The starting design was an antibody Fv set against a bacterial glutaredoxin.

Target: MSSVPVLMYSTPSCPYCRMAESLLRSKGVTPEQIRIDRDPQQRQVMTTRSHGRHTVPQIFIGEQHVGGYDDLAALDKKGLLDGLLRGKS

Starting design: VH: EVQLVQSGAEVKKPGESLRISCKGSGYNFTGRPLEWVRQMPGKGLEWMGDIRILLDKATYSPSFQGHVTISADKSISTAYLQWSSLKASDTAMYYCARLFFRLNQLKNYWGQGTLVTVSS VL: DIVMTQTPLSLPVTPGEPASISCKSSQSIVDDEFDVNLLTWYLQKPGQSPQLLIYWASTRASGVPDRFSGSGSGTDFTLKISRVEAEDVGVYYCQNRYNGQFTFGQGTKLEIK

Predicted structure:
């Protein structure tokens, strides 16, 4: 099974982060998580990589910036998420 | 390496439609949003909006909402800026640009610009 | 929408002298809990596309000479050039890159006098 790095910026008390993790796990993927609570440097990196978006989660699949949970779920509904997770570029 | 190549200059009349393009190469085209910036003659830079190509989702500055359409065709790695009815005030240089954070460095790439002239 | 106001709009400078440009935002571009300053500076040389100079208010982009420095936080930001050279002529823009609406300042035209 091809595995593409999946990265999620998160905080401990984030319901949408748990929903995003659950969706990814249903596809056999455990995202690598970067905690941003009270870490200005990681918050700054996340916001820069996410084009000014300052909320969690922010999800990256390989080089693709997916966005938050709503964006991840929308890709799955369109049938596009599985291909991204396999590493189609 | 990373390149953004824009379509050529346009001379149009008010009321005509126009679509200009920005072709990206040297990177994963859908992986990063692409932005459009206007510069009216003798004036400063104005952010118009961007498109998250993976999601086919455009965001507009309030000043441009409803006045232009931002779109992309990922099969040919090309983004578009489009007017359904040009005005003389649309005369400007238009740039596409993208932001890329890699190896703990931010880089910003710009197209060469497309001059659009709208005159009676 | 966040308005970015630059002063001065025109900046004639003798070569070798310092230059300073102010950029103020209409509201804080920092997270209440964290000091995140997504303020960016560009130079547009005559006849060219803009080029990145400074990001995160004070971090120089790759290849930018160390005579350029940025500072500031919240609403007040400054770009400084310690000794202006002829190649520094052009228009300098600040840009807010916080919160998804990436507004530019009006620009500051730097000229050699």
């Amino acid at each position: 099974m091809s595995s593409v790095p999946v990265l999620m910026y998160s905080t401990p008390s984030c319901p949408y982060c748990r929903m995003a993790e659950s969706l990814l796990r249903s596809k056999g993927v455990t995202p690598e998580q970067i905690r941003i609570d009270r870490d200005p440097q990681q918050r700054q990196v996340m916001t820069t990589r996410s084009h000014g978006r300052h909320t969690v989660p922010q999800i990256f699949i390989g080089e693709q910036h997916v966005g938050g949970y709503d964006d991840l779920a929308a890709l799955d509904k369109k049938g596009l998420l599985d291909g991204l997770l396999r590493g189609k570029s | 390496e990373v390149q953004l190549v824009q379509s050529g200059a346009e001379v149009k009349k008010p009321g005509e439609s126009l679509r200009i393009s920005c072709k990206g190469s040297g990177y994963n085209f859908t992986g990063r949003p692409l932005e459009w910036v206007r510069q009216m003659p003798g004036k400063g830079l104005e952010w118009m909006g961007d498109i998250r190509i993976l999601l086919d989702k455009a965001t507009y500055s309030p000043s441009f909402q409803g006045h232009v359409t931002i779109s992309a065709d990922k099969s040919i790695s090309t983004a578009y800026l489009q007017w359904s009815s040009l005005k003389a005030s649309d005369t400007a240089m238009y740039y596409c640009a993208r932001l890329f954070f890699r190896l703990n460095q931010l880089k910003n790439y710009w197209g060469q610009g497309t001059l659009v002239t709208v005159s009676s | 929408d966040i308005v970015m106001t630059q002063t001065p709009l025109s900046l004639p400078v003798t070569p070798g002298e310092p230059a300073s440009i102010s950029c103020k935002s209409s509201q804080s571009i920092v997270d209440d809990e964290f000091d995140v300053n997504l303020l960016t500076w560009y130079l547009q040389k005559p006849g060219q596309s803009p080029q990145l100079l400074i990001y995160w208010a004070s971090t120089r982009a790759s290849g930018v000479p160390d005579r350029f420095s940025g500072s500031g936080s919240g609403t007040d930001f400054t770009l400084k050039i310690s000794r202006v050279e002829a190649e520094d002529v052009g228009v300098y823009y600040c840009q807010n890159r916080y919160n998804g609406q990436f507004t530019f300042g009006q620009g500051t035209k730097l000229e050699i006098k």

Numbering runs sequentially along each chain, and binder residues are marked heavy or light. The light-chain loops, joined by heavy Phe101, covered the target's helix from Arg43 to Arg49 and the following loop from His51 to His54. Heavy CDR-H1 hydrogen-bonded to target Gln64 and His65, while CDR-H2 reached target Val66, Asp71 and Leu75. All structures and effects described here come from computational prediction, not measurement.

## Round 1: heavy 30, light 56 and 99

Heavy Thr30Tyr + light Trp56Leu + light Asn99His replaced residues hydrogen-bonded to target Gln64, Thr48, and Gly52 and His54, respectively; the tryptophan also lay against target Gln44 and Val45. The combination was predicted to be very harmful. No reliable binding position emerged, and the loss could not be assigned to any one mutation.

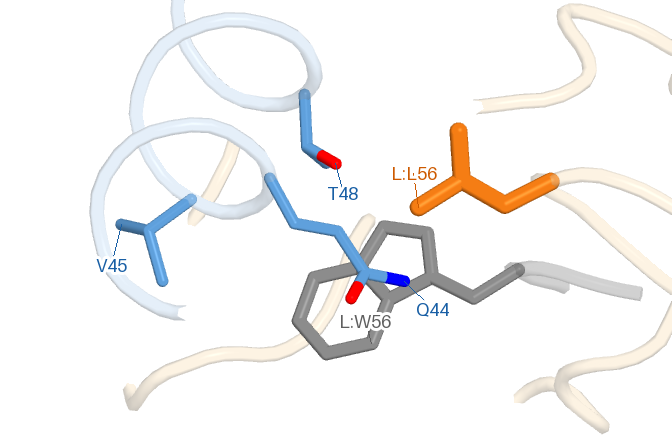
Light Trp56Leu beside target Gln44, Val45 and Thr48, with the old side chain gray, the new one orange and target residues blue. Here and below, any dashes link polar atoms that lie close in one sampled model; the text follows the consensus of the predictions, so the two can differ.

## Round 2: light 38

Light Leu38Met changed a side chain resting on target Thr47. Computed binding went up, and this variant became the parent sequence, the basis for further mutation. Methionine kept the same partner; its flexible, unbranched chain may have fitted the helix surface better.

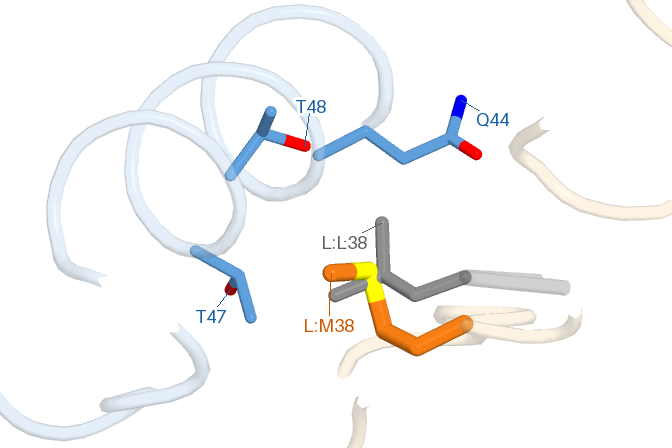
Light Leu38Met with target Gln44, Thr47 and Thr48.

## Round 3: heavy 102, light 36

Heavy Arg102Thr + light Val36Leu altered an arginine salt-bridged to target Glu63 and a valine touching target Arg43 and Gln44. The pair was expected to reduce affinity sharply. The complex could not be modelled with confidence; lost charge pairing or crowding by leucine could have been responsible.

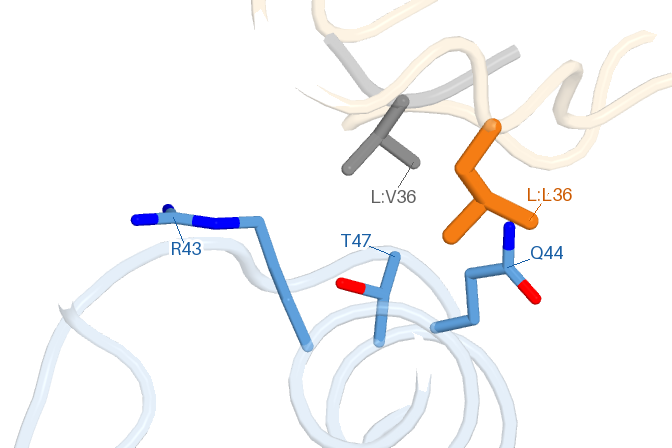
Light Val36Leu with target Arg43, Gln44 and Thr47.

## Round 4: light 31 and 38

Light Asp31Leu + light Met38Leu replaced an aspartate that had no stable contact in this parent and the methionine on target Thr47. The variant was predicted to bind more weakly. Both leucines touched Thr47, light Leu31 also reached target His54, and light Asp32 paired with target Arg43, but light Asn99 lost its backbone bond to target Gly52. Undoing round 2 probably contributed.

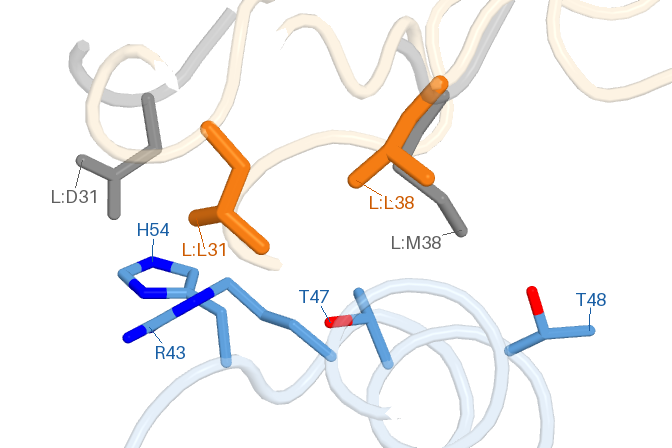
Light Asp31Leu + light Met38Leu with target Arg43, Thr47, Thr48 and His54.

## Round 5: heavy 57

Heavy Lys57Tyr exchanged a lysine that now only grazed target Asp71. Computed binding fell steeply. No dependable placement remained, suggesting that positive charge near the aspartate mattered despite the faint contact, or that the ring did not fit.

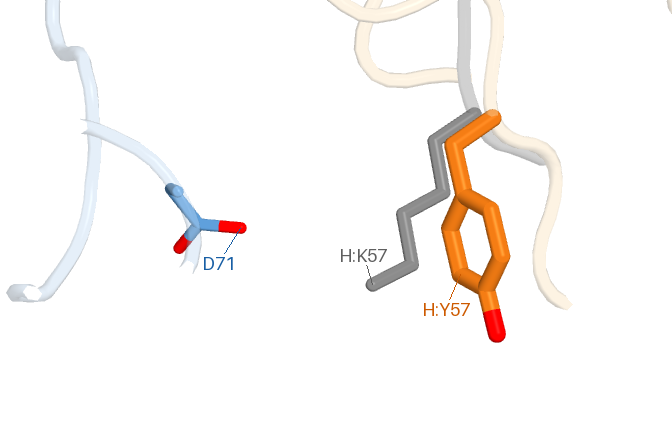
Heavy Lys57Tyr, overlaid on the parent's pose, with target Asp71.

## Round 6: light 34

Light Phe34Tyr added a hydroxyl to a ring lying against target Ile36 and Arg43. It was predicted to be helpful and was carried forward. Tyrosine retained only the Arg43 contact, so the contacts did not explain the gain.

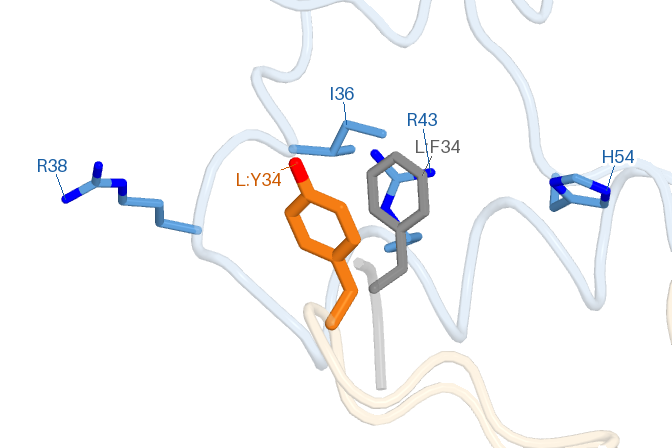
Light Phe34Tyr with target Ile36, Arg38, Arg43 and His54.

## Round 7: heavy 55, light 100

Heavy Leu55Phe + light Gly100Ile enlarged a leucine touching target Asp71 and Leu75 and a glycine brushing target Gly52. Together they were expected to enhance affinity, and both were kept. Phenylalanine held the old contacts and took over target Val66 from heavy Leu54, while isoleucine found no lasting partner. At target Gln64, heavy Thr30 gained a backbone hydrogen bond as heavy Asn28 and Gly31 lost their bonds. Fuller coverage of the hydrophobic patch was a plausible cause, though neither mutation was tested alone.

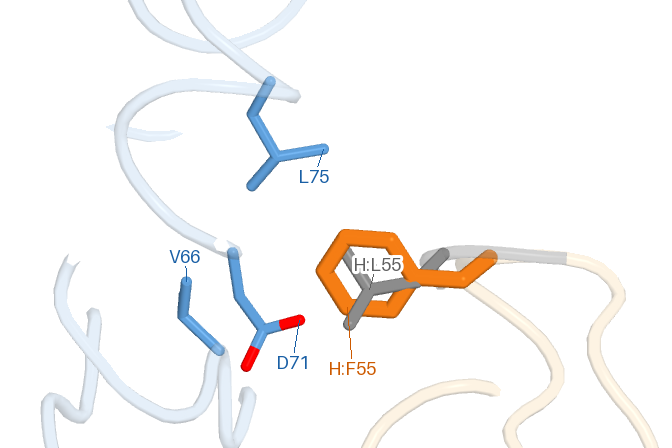
Heavy Leu55Phe with target Val66, Asp71 and Leu75.

## Round 8: heavy 30

Heavy Thr30His replaced a residue bonded to target Gln64 through both backbone and side chain. Computed binding dropped sharply. Histidine preserved only the backbone bond. The position seemed to need threonine's small, hydroxyl-bearing side chain, consistent with the result of round 1, which included tyrosine here.

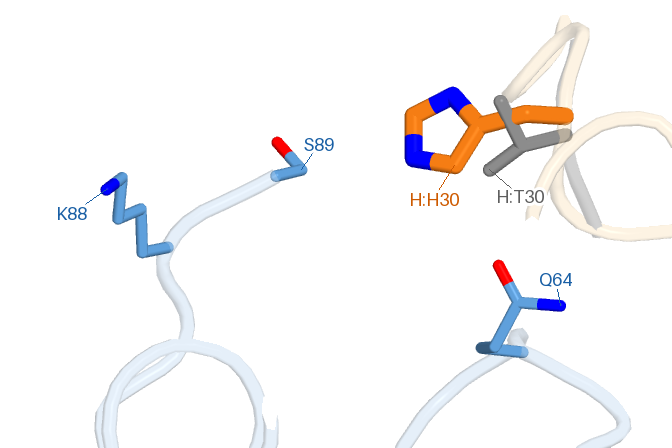
Heavy Thr30His with target Gln64, Lys88 and Ser89.

## Round 9: light 36 and 37

Light Val36Gln + light Asn37Asp changed the valine against target Arg43 and Gln44 and an asparagine whose backbone bonded to Gln44. The pair was predicted to be harmful. Glutamine kept valine's contacts and added a hydrogen bond to the backbone of target Pro40, but aspartate scarcely reached Gln44. The lost backbone bond may have outweighed the new one.

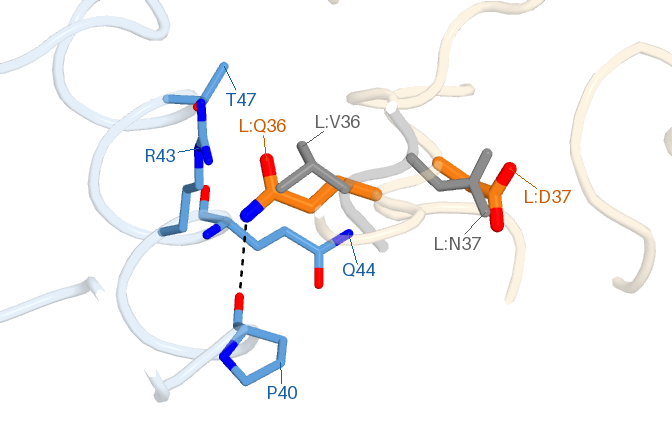
Light Val36Gln + light Asn37Asp with target Pro40, Arg43, Gln44 and Thr47.

## Round 10: heavy 31 and 33, light 97

In heavy Gly31Asn + heavy Pro33Gln + light Arg97Thr, the glycine had paired backbone to backbone with target His65, the proline had rested on target His51, and the arginine had skimmed target His51 and Gly52. The variant was predicted to bind far more weakly. Its placement was uncertain. Glycine and proline strongly influence loop shape, so CDR-H1 may have been distorted.

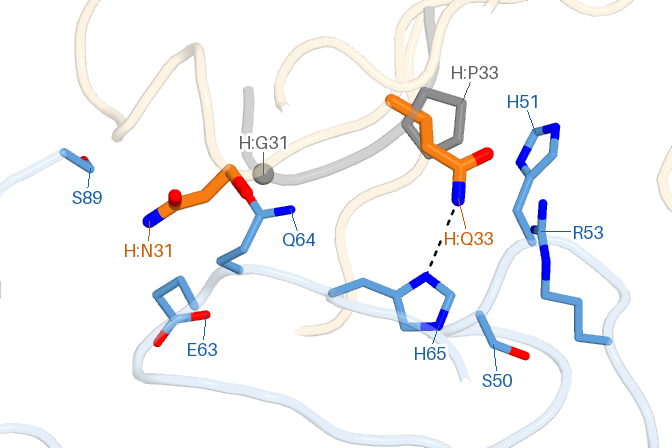
Heavy Gly31Asn + heavy Pro33Gln with target His51, Gln64 and His65 among the nearby residues.

## Round 11: heavy 99, light 37

Heavy Leu99Ser + light Asn37Thr replaced a leucine without a persistent target contact and the asparagine bonded to target Gln44. Computed binding rose, giving a new parent sequence. Serine likewise stayed off the target, and threonine preserved the backbone bond. Light Val36 gained contact with target Thr47, while light Asp31 lost a salt bridge to target Arg43. A subtle resettling of the loops may have been responsible.

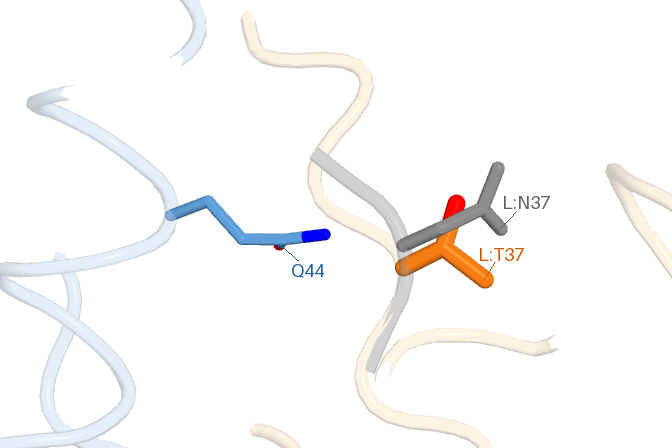
Light Asn37Thr with target Gln44.

## Round 12: heavy 54, light 98

Heavy Leu54Asp + light Tyr98Asn changed a leucine against target Gln64 and Leu75 and a tyrosine that both leaned on and hydrogen-bonded to target His54. A large reduction in affinity was expected. The Fv had no convincing placement. Burying a charge beside Leu75 and removing the ring from His54 were both plausible costs.

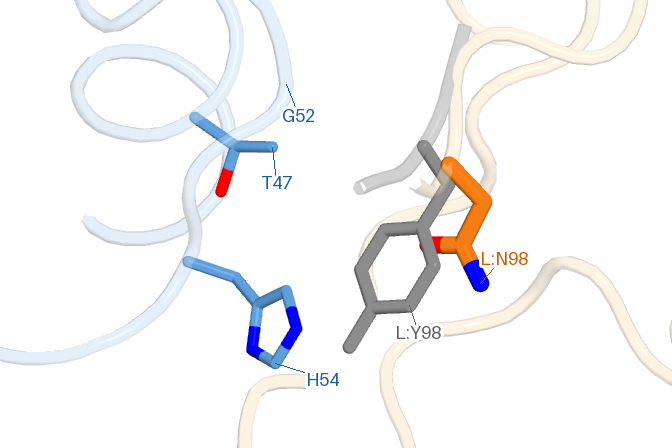
Light Tyr98Asn, overlaid on the parent's pose, with target Thr47, Gly52 and His54.

## Round 13: heavy 32

Heavy Arg32Gln shortened a side chain that bonded to the backbone of target Thr48 and Arg49 and lay along Arg49. It was predicted to be harmless, with about the same binding, and the parent sequence was retained. Glutamine kept just the bond to the Arg49 backbone, suggesting that a neutral donor sufficed.

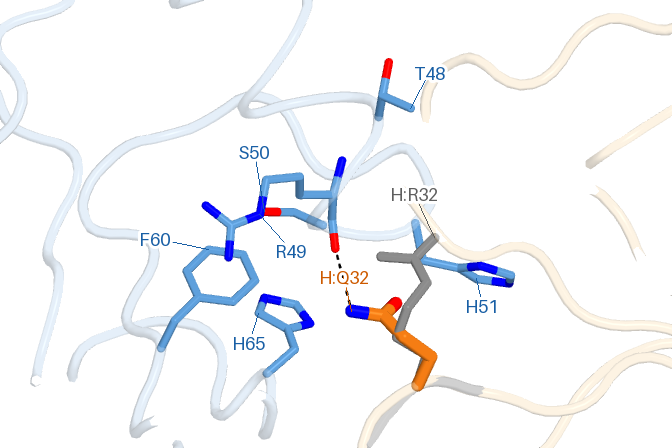
Heavy Arg32Gln with target Thr48, Arg49, Ser50 and His51 among the nearby residues.

## Round 14: heavy 28 and 32, light 34

Heavy Asn28Leu + heavy Arg32Gln + light Tyr34Gln combined the preceding mutation with changes to an asparagine at the fringe of target Glu63 and Gln64 and the tyrosine on target Arg43. The variant was predicted to bind more tightly and became the parent sequence. Leucine settled against Glu63 and Gln64, and heavy Gln32 again bonded to the target's Arg49 backbone. Light Gln34 made no stable contact, and light Val36 left target Gln44. Since Arg32Gln alone was neutral, the leucine's packing was a reasonable but unproven explanation.

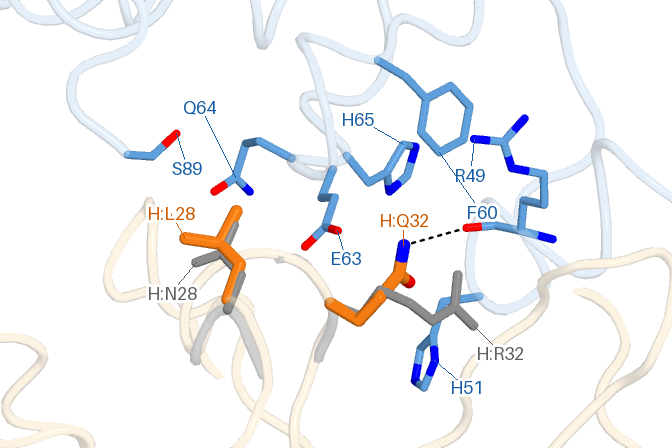
Heavy Asn28Leu + heavy Arg32Gln with target Arg49, Glu63 and Gln64 among the nearby residues.

## Round 15: light 31

Light Asp31Glu lengthened an aspartate that was again salt-bridged to target Arg43. Computed binding was essentially unchanged, and the mutation was not kept. Glutamate lost the bridge and merely brushed target His54, so this ion pair apparently contributed little.

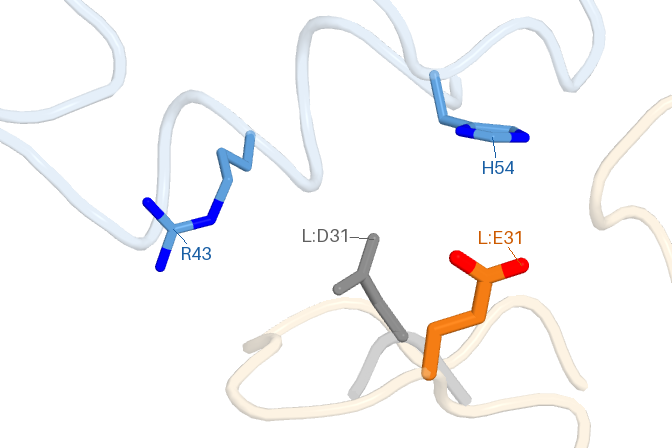
Light Asp31Glu with target Arg43 and His54.

## Round 16: light 34, 37 and 97

Light Gln34Tyr + light Thr37Asn + light Arg97Ser replaced the uninvolved glutamine, the threonine bonded to target Gln44, and the arginine at the edge of target His51 and Gly52. The set was expected to reduce affinity. Tyrosine regained target Arg43, asparagine kept the backbone bond, and serine grazed Gly52. Heavy Leu106 and light Ile100 reached target Thr48 and Arg53, respectively, but light Tyr98 lost target Thr47 and light Asn99 no longer lay against target His54. A shift in CDR-L3 may have caused the decline.

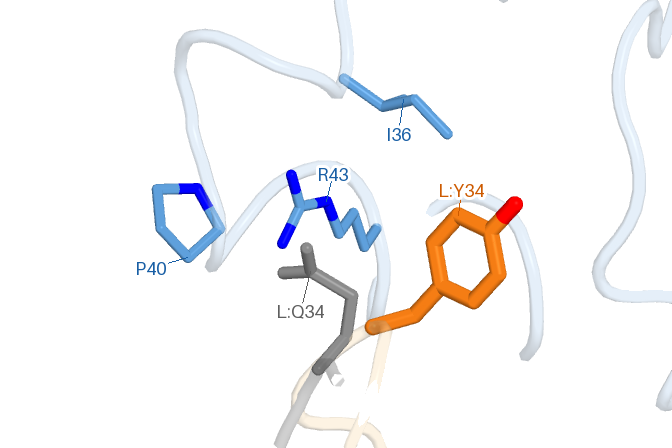
Light Gln34Tyr with target Ile36, Pro40 and Arg43.

## What the predictions favored

The best design came from round 14, with a confidently modelled interface and much stronger predicted binding than the start. It carried heavy Asn28Leu + Arg32Gln + Leu55Phe + Leu99Ser and light Phe34Gln + Asn37Thr + Leu38Met + Gly100Ile.

Final design: VH: EVQLVQSGAEVKKPGESLRISCKGSGYLFTGQPLEWVRQMPGKGLEWMGDIRILFDKATYSPSFQGHVTISADKSISTAYLQWSSLKASDTAMYYCARSFFRLNQLKNYWGQGTLVTVSS VL: DIVMTQTPLSLPVTPGEPASISCKSSQSIVDDEQDVTMLTWYLQKPGQSPQLLIYWASTRASGVPDRFSGSGSGTDFTLKISRVEAEDVGVYYCQNRYNIQFTFGQGTKLEIK

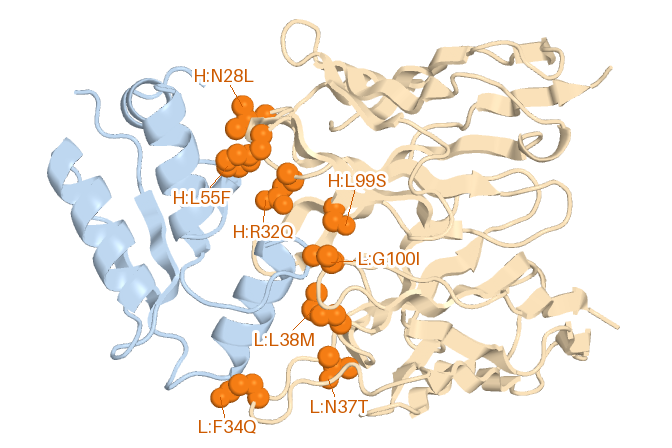
The final complex, with the target pale blue, the binder pale orange and side chains differing from the start as orange spheres.

Along the target's Arg43–Arg49 helix, the predictions favored nonpolar and aromatic coverage from light Val36, Met38 and Trp56 and heavy Phe101, with a backbone bond from light 37 to target Gln44. Around the target's His51–His54 loop, they favored heavy Pro33, the rings of light Tyr98 and Phe102, and the backbone bond of light Asn99.

At target Gln64 and His65, the preferred arrangement was compact, hydrogen-bonding heavy Thr30 and Gly31, flanked by heavy Leu28. Target Val66 and Leu75 suited hydrophobic heavy Leu54 and Phe55, and target Asp71 suited positive heavy Arg52 and Lys57. Light 31 and heavy 32 tolerated similar polar replacements.

The clearest changes to avoid were rings at heavy 30 or 57, where single mutations were predicted to be very harmful. With less certainty, because the mutations came in groups, the predictions also disfavored aspartate at heavy 54 or light 37, replacing the glycine and proline of CDR-H1, and removing the aromatic rings at light 56 and 98.